The target is a bacterial DUF1508 domain-containing protein, or possibly one domain of it.

Target sequence: MAGVSYFYIYKDNSGEWRWNFTSSNGRTIAVSSESYKNLGDCEHSVSLIKTESPAAPVIGDDNYKKLR

Starting binder sequence: SDKITVNGKDYDFDVSSSDFSGEPVSSKEVTIDTDDFKLDVDIVYNKNDNSLIFITDLDAKKDGEYEIGFPLTIDGNTYDISEVQKLSSQ

Computed backbone of the complex, before any changes:
């Protein structure tokens, strides 16, 4: 299986932690909504995405519902 | 290659696919400390969900835009990791 998605966790210029998620085609498709003072909180945010997103329902507004 | 590239310059990086053959999670840590910057990298690979996490702590000693890249091969899969940070030395 060529091309695997990855999370990139980094320290921003203010010294706080952020992440982005890059798909297997090389496009960044998600980023952390906030920065974190502690690396552990940033890692926990990544862990929540990894564990909870597969079962999360997709909830759309009226525009989304019109198309689906 | 077992090299990490910062702004087009290669640094020796003792990382190979065998560092990521551990079960089910494996990781490798590397530090590069130069006059221009200090970079700490943790690479974490989980075989069960085929996930890869890069944790970088880049402290710029000089203002600049830092492009970090490393081609990494794990179990026959090649990753072309390239990330850019614009940093100020503080």
């Amino acid at each position: 299986m060529a091309g695997v998605s990855y999370f990139y966790i980094y320290k921003d210029n203010s010294g706080e932690w952020r992440w982005n998620f890059t798909s297997s085609n090389g496009r960044t498709i998600a980023v952390s909504s906030e920065s974190y003072k502690n690396l552990g909180d940033c890692e926990h945010s990544v862990s929540l995405i990894k564990t909870e997103s597969p079962a999360a329902p997709v909830i759309g507004d009226d525009n989304y519902k019109k198309l689906r | 290659s077992d090299k990490i590239t910062v702004n087009g310059k290669d640094y020796d990086f003792d990382v190979s696919s065998s560092d990521f053959s551990g079960e089910p999670v494996s990781s490798k840590e590397v530090t590069i400390d130069t006059d221009d910057f200090k970079l700490d990298v943790d690479i974490v690979y989980n075989k069960n969900d085929n996930s890869l996490i890069f944790i970088t702590d880049l402290d710029a000693k000089k203002d600049g835009e830092y492009e970090i890249g490393f081609p990494l091969t794990i179990d026959g899969n090649t990753y072309d990791i390239s990330e850019v940070q614009k940093l100020s030395s503080q």

Every structure and outcome here is a computed prediction, and none has been measured at the bench.

Problem: Will mutating the binder's glutamate 83 to proline let it engage the target more strongly?

Solution: No, less strongly, by prediction. Glu83, on binder strand 7, hydrogen-bonds to target Tyr6 and rests against target Tyr8. With proline, no reliable complex emerges. Proline lacks both the carboxylate and a backbone NH, so it may cost the bond and disturb the strand. The starting design remains the running best.

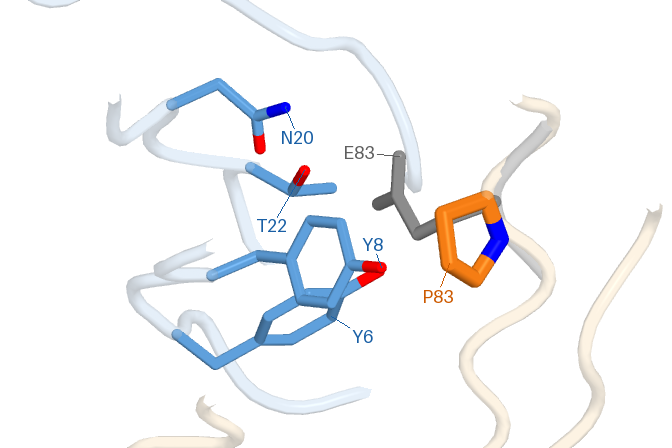
Binder glutamate 83 (gray) to proline (orange), with target Tyr6, Tyr8, Asn20 and Thr22 in blue. Each close-up shows one of several predicted models, with close polar atoms joined by dashes; the text follows the consensus of the predictions, so the two can differ.

Problem: Pick the word for binding after mutating binder phenylalanine 54 to isoleucine: stronger or weaker?

Solution: Stronger, by a large predicted margin. Either residue, on binder strand 5, pairs its backbone with target Phe7 and Ile9 and leans on target Tyr8. Binder Thr56 even loses a hydrogen bond to the target's Ile9 backbone, so the contacts do not explain the gain. Perhaps beta-branched isoleucine steadies the pairing strand. Ile54 is carried forward.

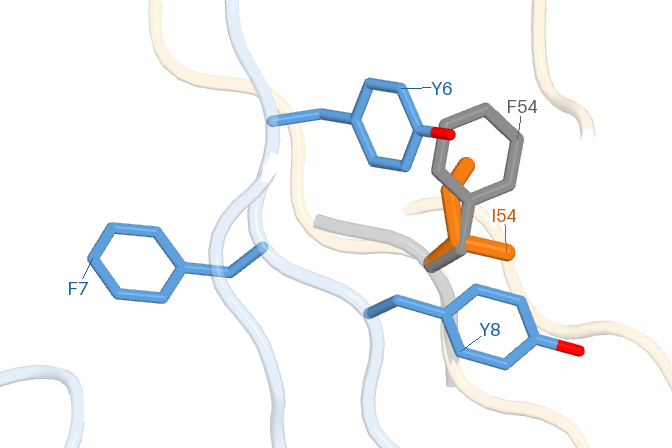
Binder phenylalanine 54 to isoleucine, with target Tyr6, Phe7 and Tyr8.

Problem: Is binder isoleucine 54 to phenylalanine, with glutamate 67 to lysine, a gain-of-affinity change?

Solution: No, it reduces predicted affinity. Position 54 keeps its contacts, and position 67 has no lasting hold on the target in either form. Binder Gln85 gains a hydrogen bond to target Tyr8, while binder Leu52 leaves target Tyr6. This fits a preference for isoleucine, though the lysine may contribute.

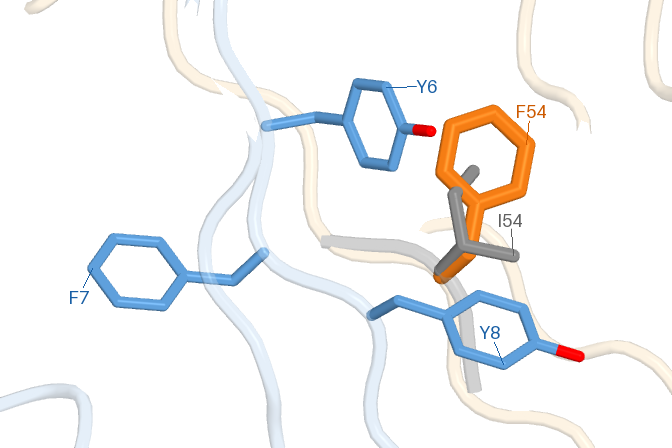
Binder isoleucine 54 to phenylalanine, beside target Tyr6, Phe7 and Tyr8.

Problem: Does binder glutamate 83 to methionine, with serine 88 to threonine, favour binding or disfavour it?

Solution: It heavily disfavours predicted binding. In the running best, Glu83 hydrogen-bonds to target Tyr6, Asn20 and Thr22, whereas the binder's loop residue Ser88 only grazes target Asn13. The variant cannot be placed with confidence. Losing the carboxylate is the likelier cause, but the mutations are not separated.

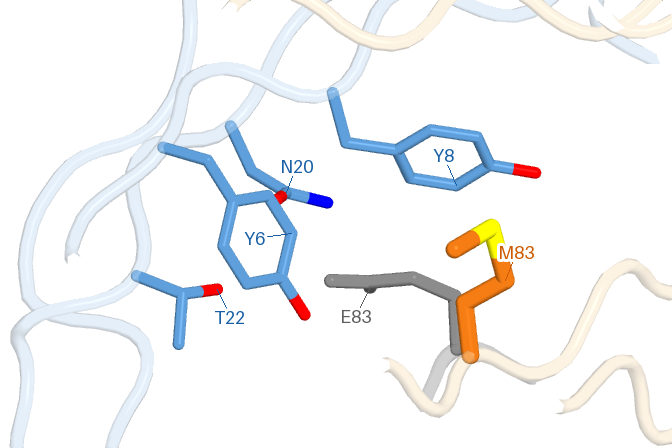
Binder glutamate 83 to methionine, with target Tyr6, Tyr8, Asn20 and Thr22.

Problem: Would binder aspartate 57 to lysine, with glutamate 83 to aspartate, help or hurt the interaction?

Solution: Hurt, and badly, the prediction says. Binder Asp57 forms a salt bridge with target Lys11 and lies against target Trp17. No dependable pose remains. Lysine would set like charges together, and aspartate at 83 may be too short to reach glutamate's partners; either could be responsible.

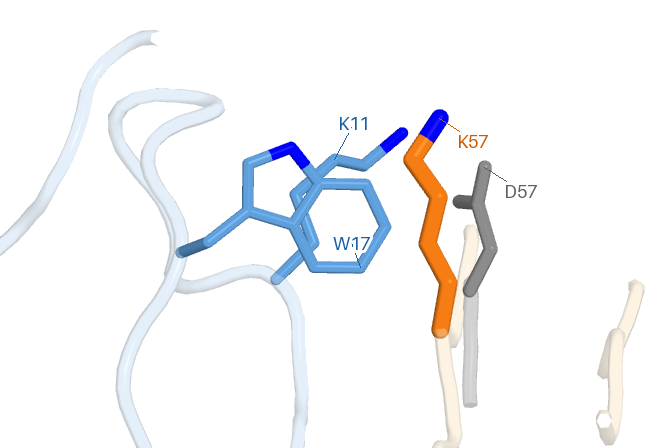
Binder aspartate 57 to lysine, overlaid on the earlier pose, with target Lys11 and Trp17.

Problem: What is the effect on binding of binder isoleucine 55 to valine plus leucine 87 to phenylalanine?

Solution: Negative, with a large predicted loss. Binder Val55 still meets target Ile9 and Leu39, but Phe87 hardly reaches target Asn13, where leucine rested. Binder Leu52 and Ile53 also lose their packing against target Tyr6 and Phe7, respectively. Either mutation might loosen the fit along the strand.

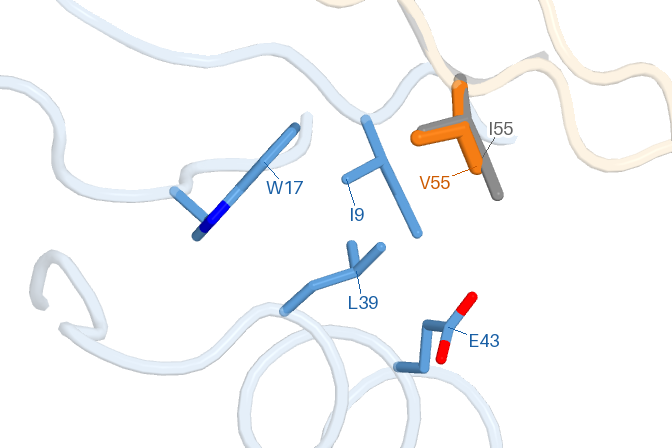
Binder isoleucine 55 to valine, with target Ile9, Trp17, Leu39 and Glu43.

Problem: Will serine 51 to threonine let the binder engage the target more strongly?

Solution: No, far less strongly, as modelled. Threonine keeps serine's hydrogen bond to Lys50 on the target's helix and adds packing there. Yet binder Ile53 loses target Phe7, binder Ile55 loses target Leu39, and binder Glu83 loses its bond to target Thr22. The extra methyl group may nudge the whole interface out of position.

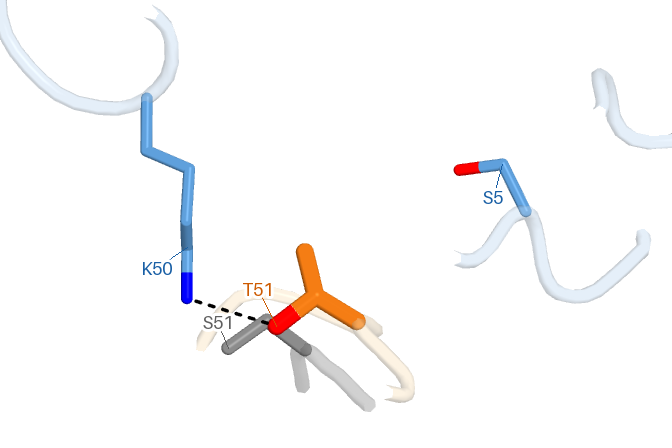
Binder serine 51 to threonine, with target Ser5 and Lys50.

Problem: Stronger or weaker: which describes binding after binder glutamate 83 to alanine and leucine 87 to phenylalanine?

Solution: Much weaker, by prediction. Alanine cannot make glutamate's side-chain bonds to target Tyr6, Asn20 and Thr22, and phenylalanine replaces a leucine lying against target Asn13. The variant has no trustworthy pose, and both positions have featured in earlier losses, so neither can be singled out.

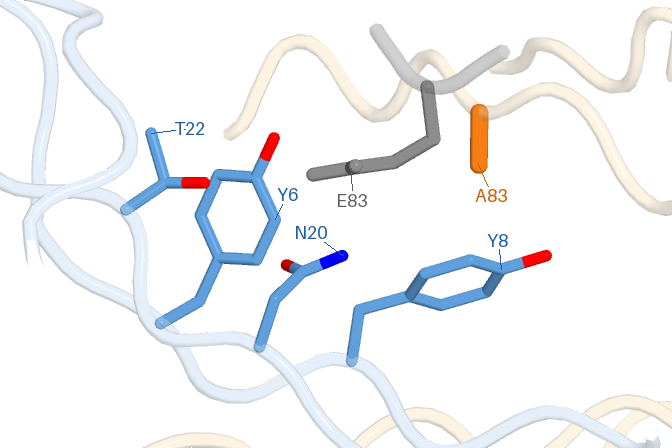
Binder glutamate 83 to alanine, with target Tyr6, Tyr8, Asn20 and Thr22.

Problem: Is binder asparagine 46 to aspartate, with tyrosine 79 to glutamate, a gain-of-affinity change?

Solution: Yes, predicted affinity improves greatly. Binder Tyr79 lay against target Val4 and Tyr6; Glu79 sits against target Gly3 and Val4 and hydrogen-bonds to the Gly3 backbone. A carboxylate plausibly suits the exposed backbone of this loop. Binder Leu52 gains packing with target Val4, and binder Phe70 with target Tyr8, although binder Thr56, Asn77 and Ser82 give up contacts. Position 46 makes no steady contact before or after, but could act indirectly, so the credit belongs to the pair. Both mutations join Ile54 in the running best.

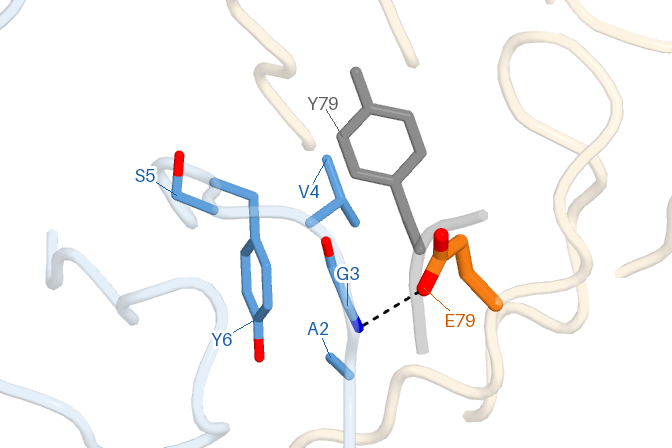
Binder tyrosine 79 to glutamate, with target Ala2 through Tyr6.

Problem: Does binder threonine 56 to valine, with leucine 87 to lysine, favour binding or disfavour it?

Solution: Neither, it seems from the prediction. Valine loses threonine's hydrogen bond to target Tyr8 but keeps the packing there and the backbone pairing with target Ile9. Position 87 trades packing against target Asn13 for a bond to the target's Lys11 backbone, and neighbouring hydrogen bonds rearrange. Gains may offset losses. Neither mutation is kept.

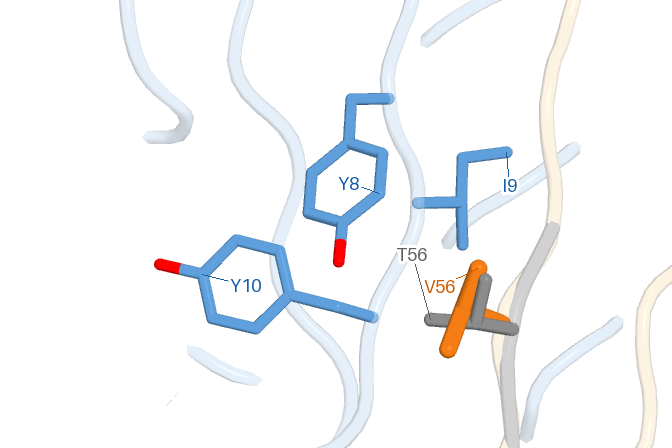
Binder threonine 56 to valine, with target Tyr8, Ile9 and Tyr10.

Problem: Would binder isoleucine 53 to arginine, with aspartate 57 to glutamate, help or hurt the interaction?

Solution: Hurt, with a steep computed decline. Binder Ile53 nestled against target Ile9, while arginine merely brushes target Phe7, Glu43 and Val46. Binder Glu57 retains aspartate's contacts with target Lys11 and Trp17, but binder Asp59 loses its salt bridge to that lysine. Arginine probably suits the largely hydrophobic patch poorly, and the longer acid may also interfere.

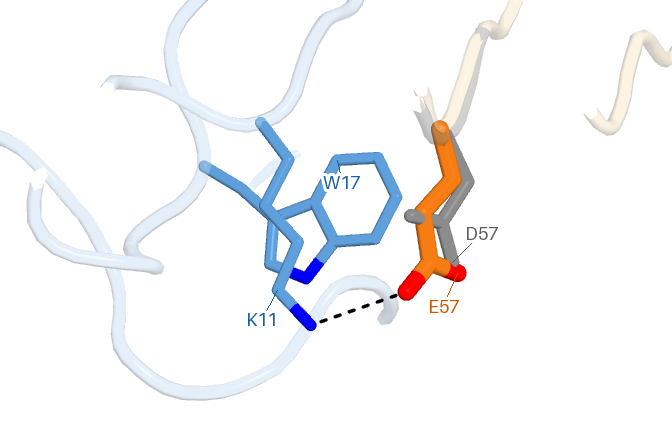
Binder aspartate 57 to glutamate, with target Lys11 and Trp17.

Problem: What is the effect on binding, of binder serine 51 to asparagine plus isoleucine 54 to threonine?

Solution: Negative, and sharply so in the prediction. Ser51 bonded to target Lys50 and Ile54 lay against target Tyr8, but the variant finds no convincing pose. Asparagine may be too large at 51. Threonine is beta-branched like isoleucine, yet smaller and more polar, and may pack less well.

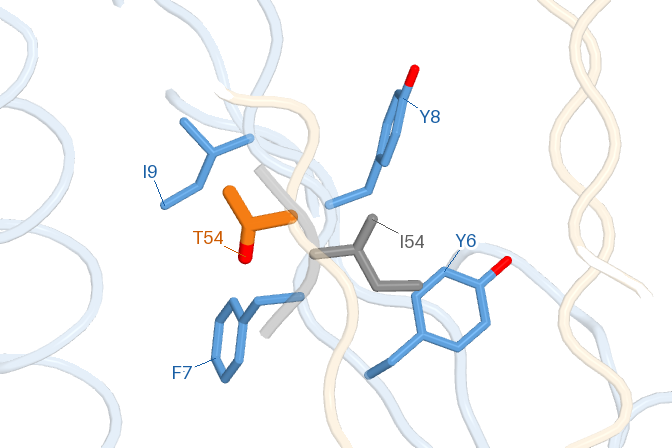
Binder isoleucine 54 to threonine, overlaid on the earlier pose, with target Tyr6 through Ile9.

Problem: Will aspartate 57 to threonine and phenylalanine 70 to arginine let the binder engage the target more strongly?

Solution: No, it is predicted to engage far less strongly. Threonine removes a charge that paired with target Lys11, and arginine introduces one where binder Phe70 touched target Tyr8. Both are plausible costs, and without a reliable complex the new contacts are unknown.

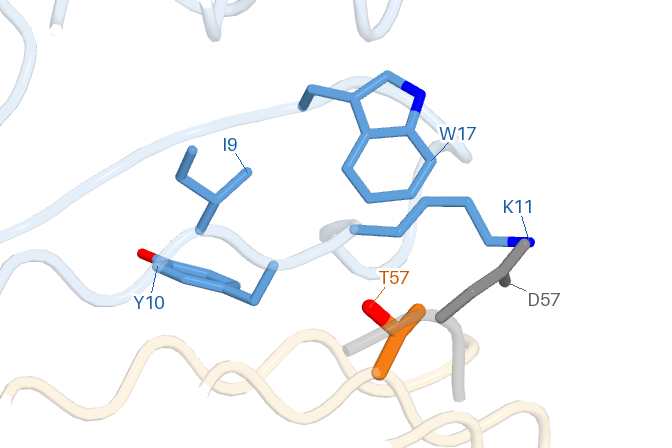
Binder aspartate 57 to threonine, overlaid on the earlier pose, with target Ile9, Tyr10, Lys11 and Trp17.

Problem: Choose the word for binding after binder serine 82 to glutamate and leucine 87 to alanine: stronger or weaker?

Solution: Weaker, by a wide computed margin. Ser82 only skimmed target Tyr6, and Leu87 rested on target Asn13. The variant's placement is uncertain, and these modest contacts do not readily explain so large a loss.

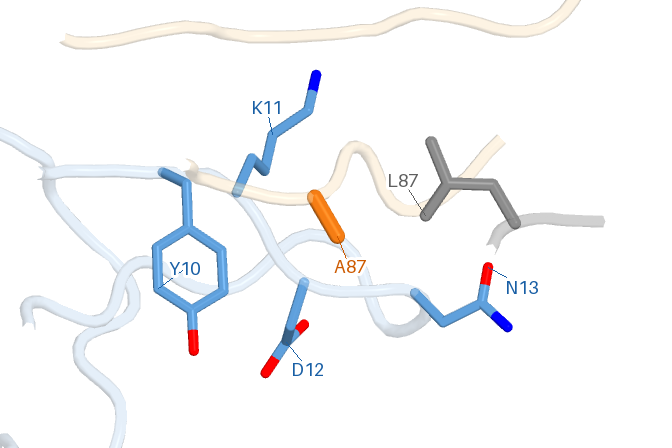
Binder leucine 87 to alanine, overlaid on the earlier pose, with target Tyr10 through Asn13.

Problem: Is binder glutamate 83 to tryptophan a gain-of-affinity mutation?

Solution: No, it greatly reduces predicted affinity. Glu83 bonds to target Tyr6 and lies against target Tyr8 in the running best; tryptophan yields no credible pose. Because this mutation comes alone, it suggests that the site prefers a flexible hydrogen-bond acceptor to a bulky ring, despite its aromatic surroundings.

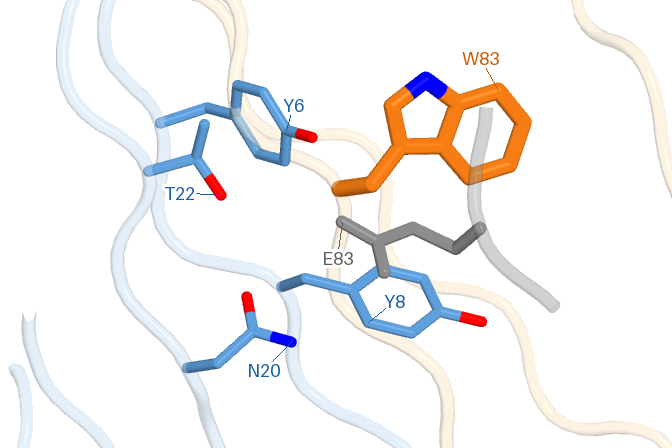
Binder glutamate 83 to tryptophan, with target Tyr6, Tyr8, Asn20 and Thr22.

Problem: Does binder aspartate 49 to tyrosine, with glutamate 83 to serine, favour binding or disfavour it?

Solution: It strongly disfavours modelled binding. Position 49 gives up a salt bridge with target Lys50 for a faint touch on target Ser5. Position 83 now hydrogen-bonds to target Tyr8 instead of Tyr6. Binder Asn50 and Leu52 gain backbone bonds to target Ser5, but binder Ser51, Ile53 and Gln85 lose contacts with target Lys50, Ile9 and Lys11, respectively. The added pairing apparently cannot repay the losses.

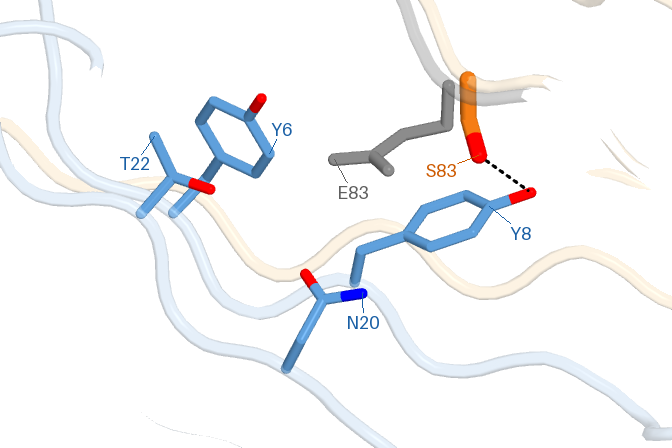
Binder glutamate 83 to serine, with target Tyr6, Tyr8, Asn20 and Thr22.

Problem: Would binder isoleucine 54 to phenylalanine, with leucine 87 to serine, help or hurt the interaction?

Solution: Hurt, according to the prediction. Phenylalanine keeps isoleucine's contacts and also reaches target Tyr6, while serine scarcely meets target Asn13. Binder Thr56, Glu83 and Gln85 gain contacts, but binder Gln85 and Ser88 lose hydrogen bonds to target Lys11 and Asn13, respectively. The result again fits a preference for Ile54, though the serine may share the blame.

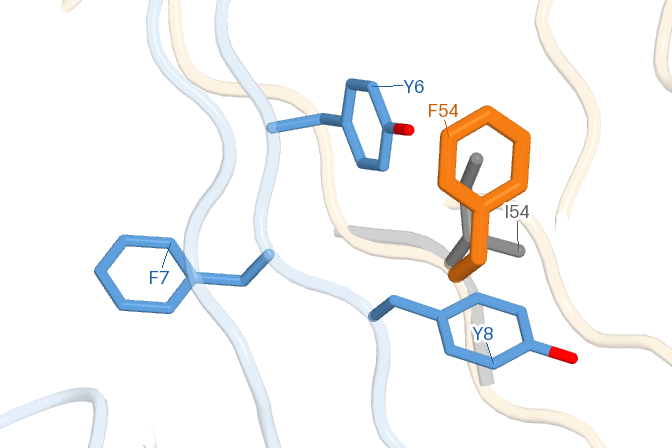
Binder isoleucine 54 to phenylalanine, with target Tyr6, Phe7 and Tyr8.

The overall best comes from round nine and carries asparagine 46 to aspartate, phenylalanine 54 to isoleucine and tyrosine 79 to glutamate. Its interface is confidently modelled, and its predicted binding is far better than that of the starting design.

Final binder sequence: SDKITVNGKDYDFDVSSSDFSGEPVSSKEVTIDTDDFKLDVDIVYDKNDNSLIIITDLDAKKDGEYEIGFPLTIDGNTEDISEVQKLSSQ

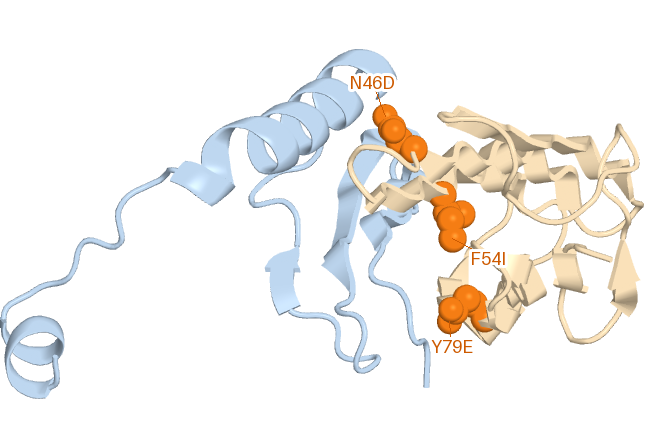
The final complex, with the target pale blue, the binder pale orange and the mutated side chains as orange spheres.

What does this target want from a binder? The predictions favour a strand, binder positions 52 to 56, whose backbone pairs with target Phe7 and Ile9. Its side chains are mostly aliphatic: Leu52 against target Val4 and Tyr6, Ile53 against target Ile9, Ile54 against target Tyr8, and Ile55 against target Ile9 and Leu39. Isoleucine over phenylalanine at 54 is the one gain traced to a single mutation. Binder Phe70 and Ile81 add cover for the target's Tyr8 and Tyr6.

Around that core, the predictions favour acidic and small polar residues. Binder Asp49 and Ser51 meet target Lys50, binder Asp57 and Asp59 meet target Lys11, and binder Glu83 bonds to target Tyr6. Binder Glu79 reaches the target's Gly3 backbone, though its benefit is seen only together with binder Asp46.

The predictions argue most directly against enlarging binder Ser51, even to threonine, and against replacing binder Glu83, where every variant tried loses ground. On the less certain evidence of paired mutations, they also discourage removing the binder's acids at 49 and 57, putting arginine at 53 or 70, and trimming the isoleucines at 54 and 55.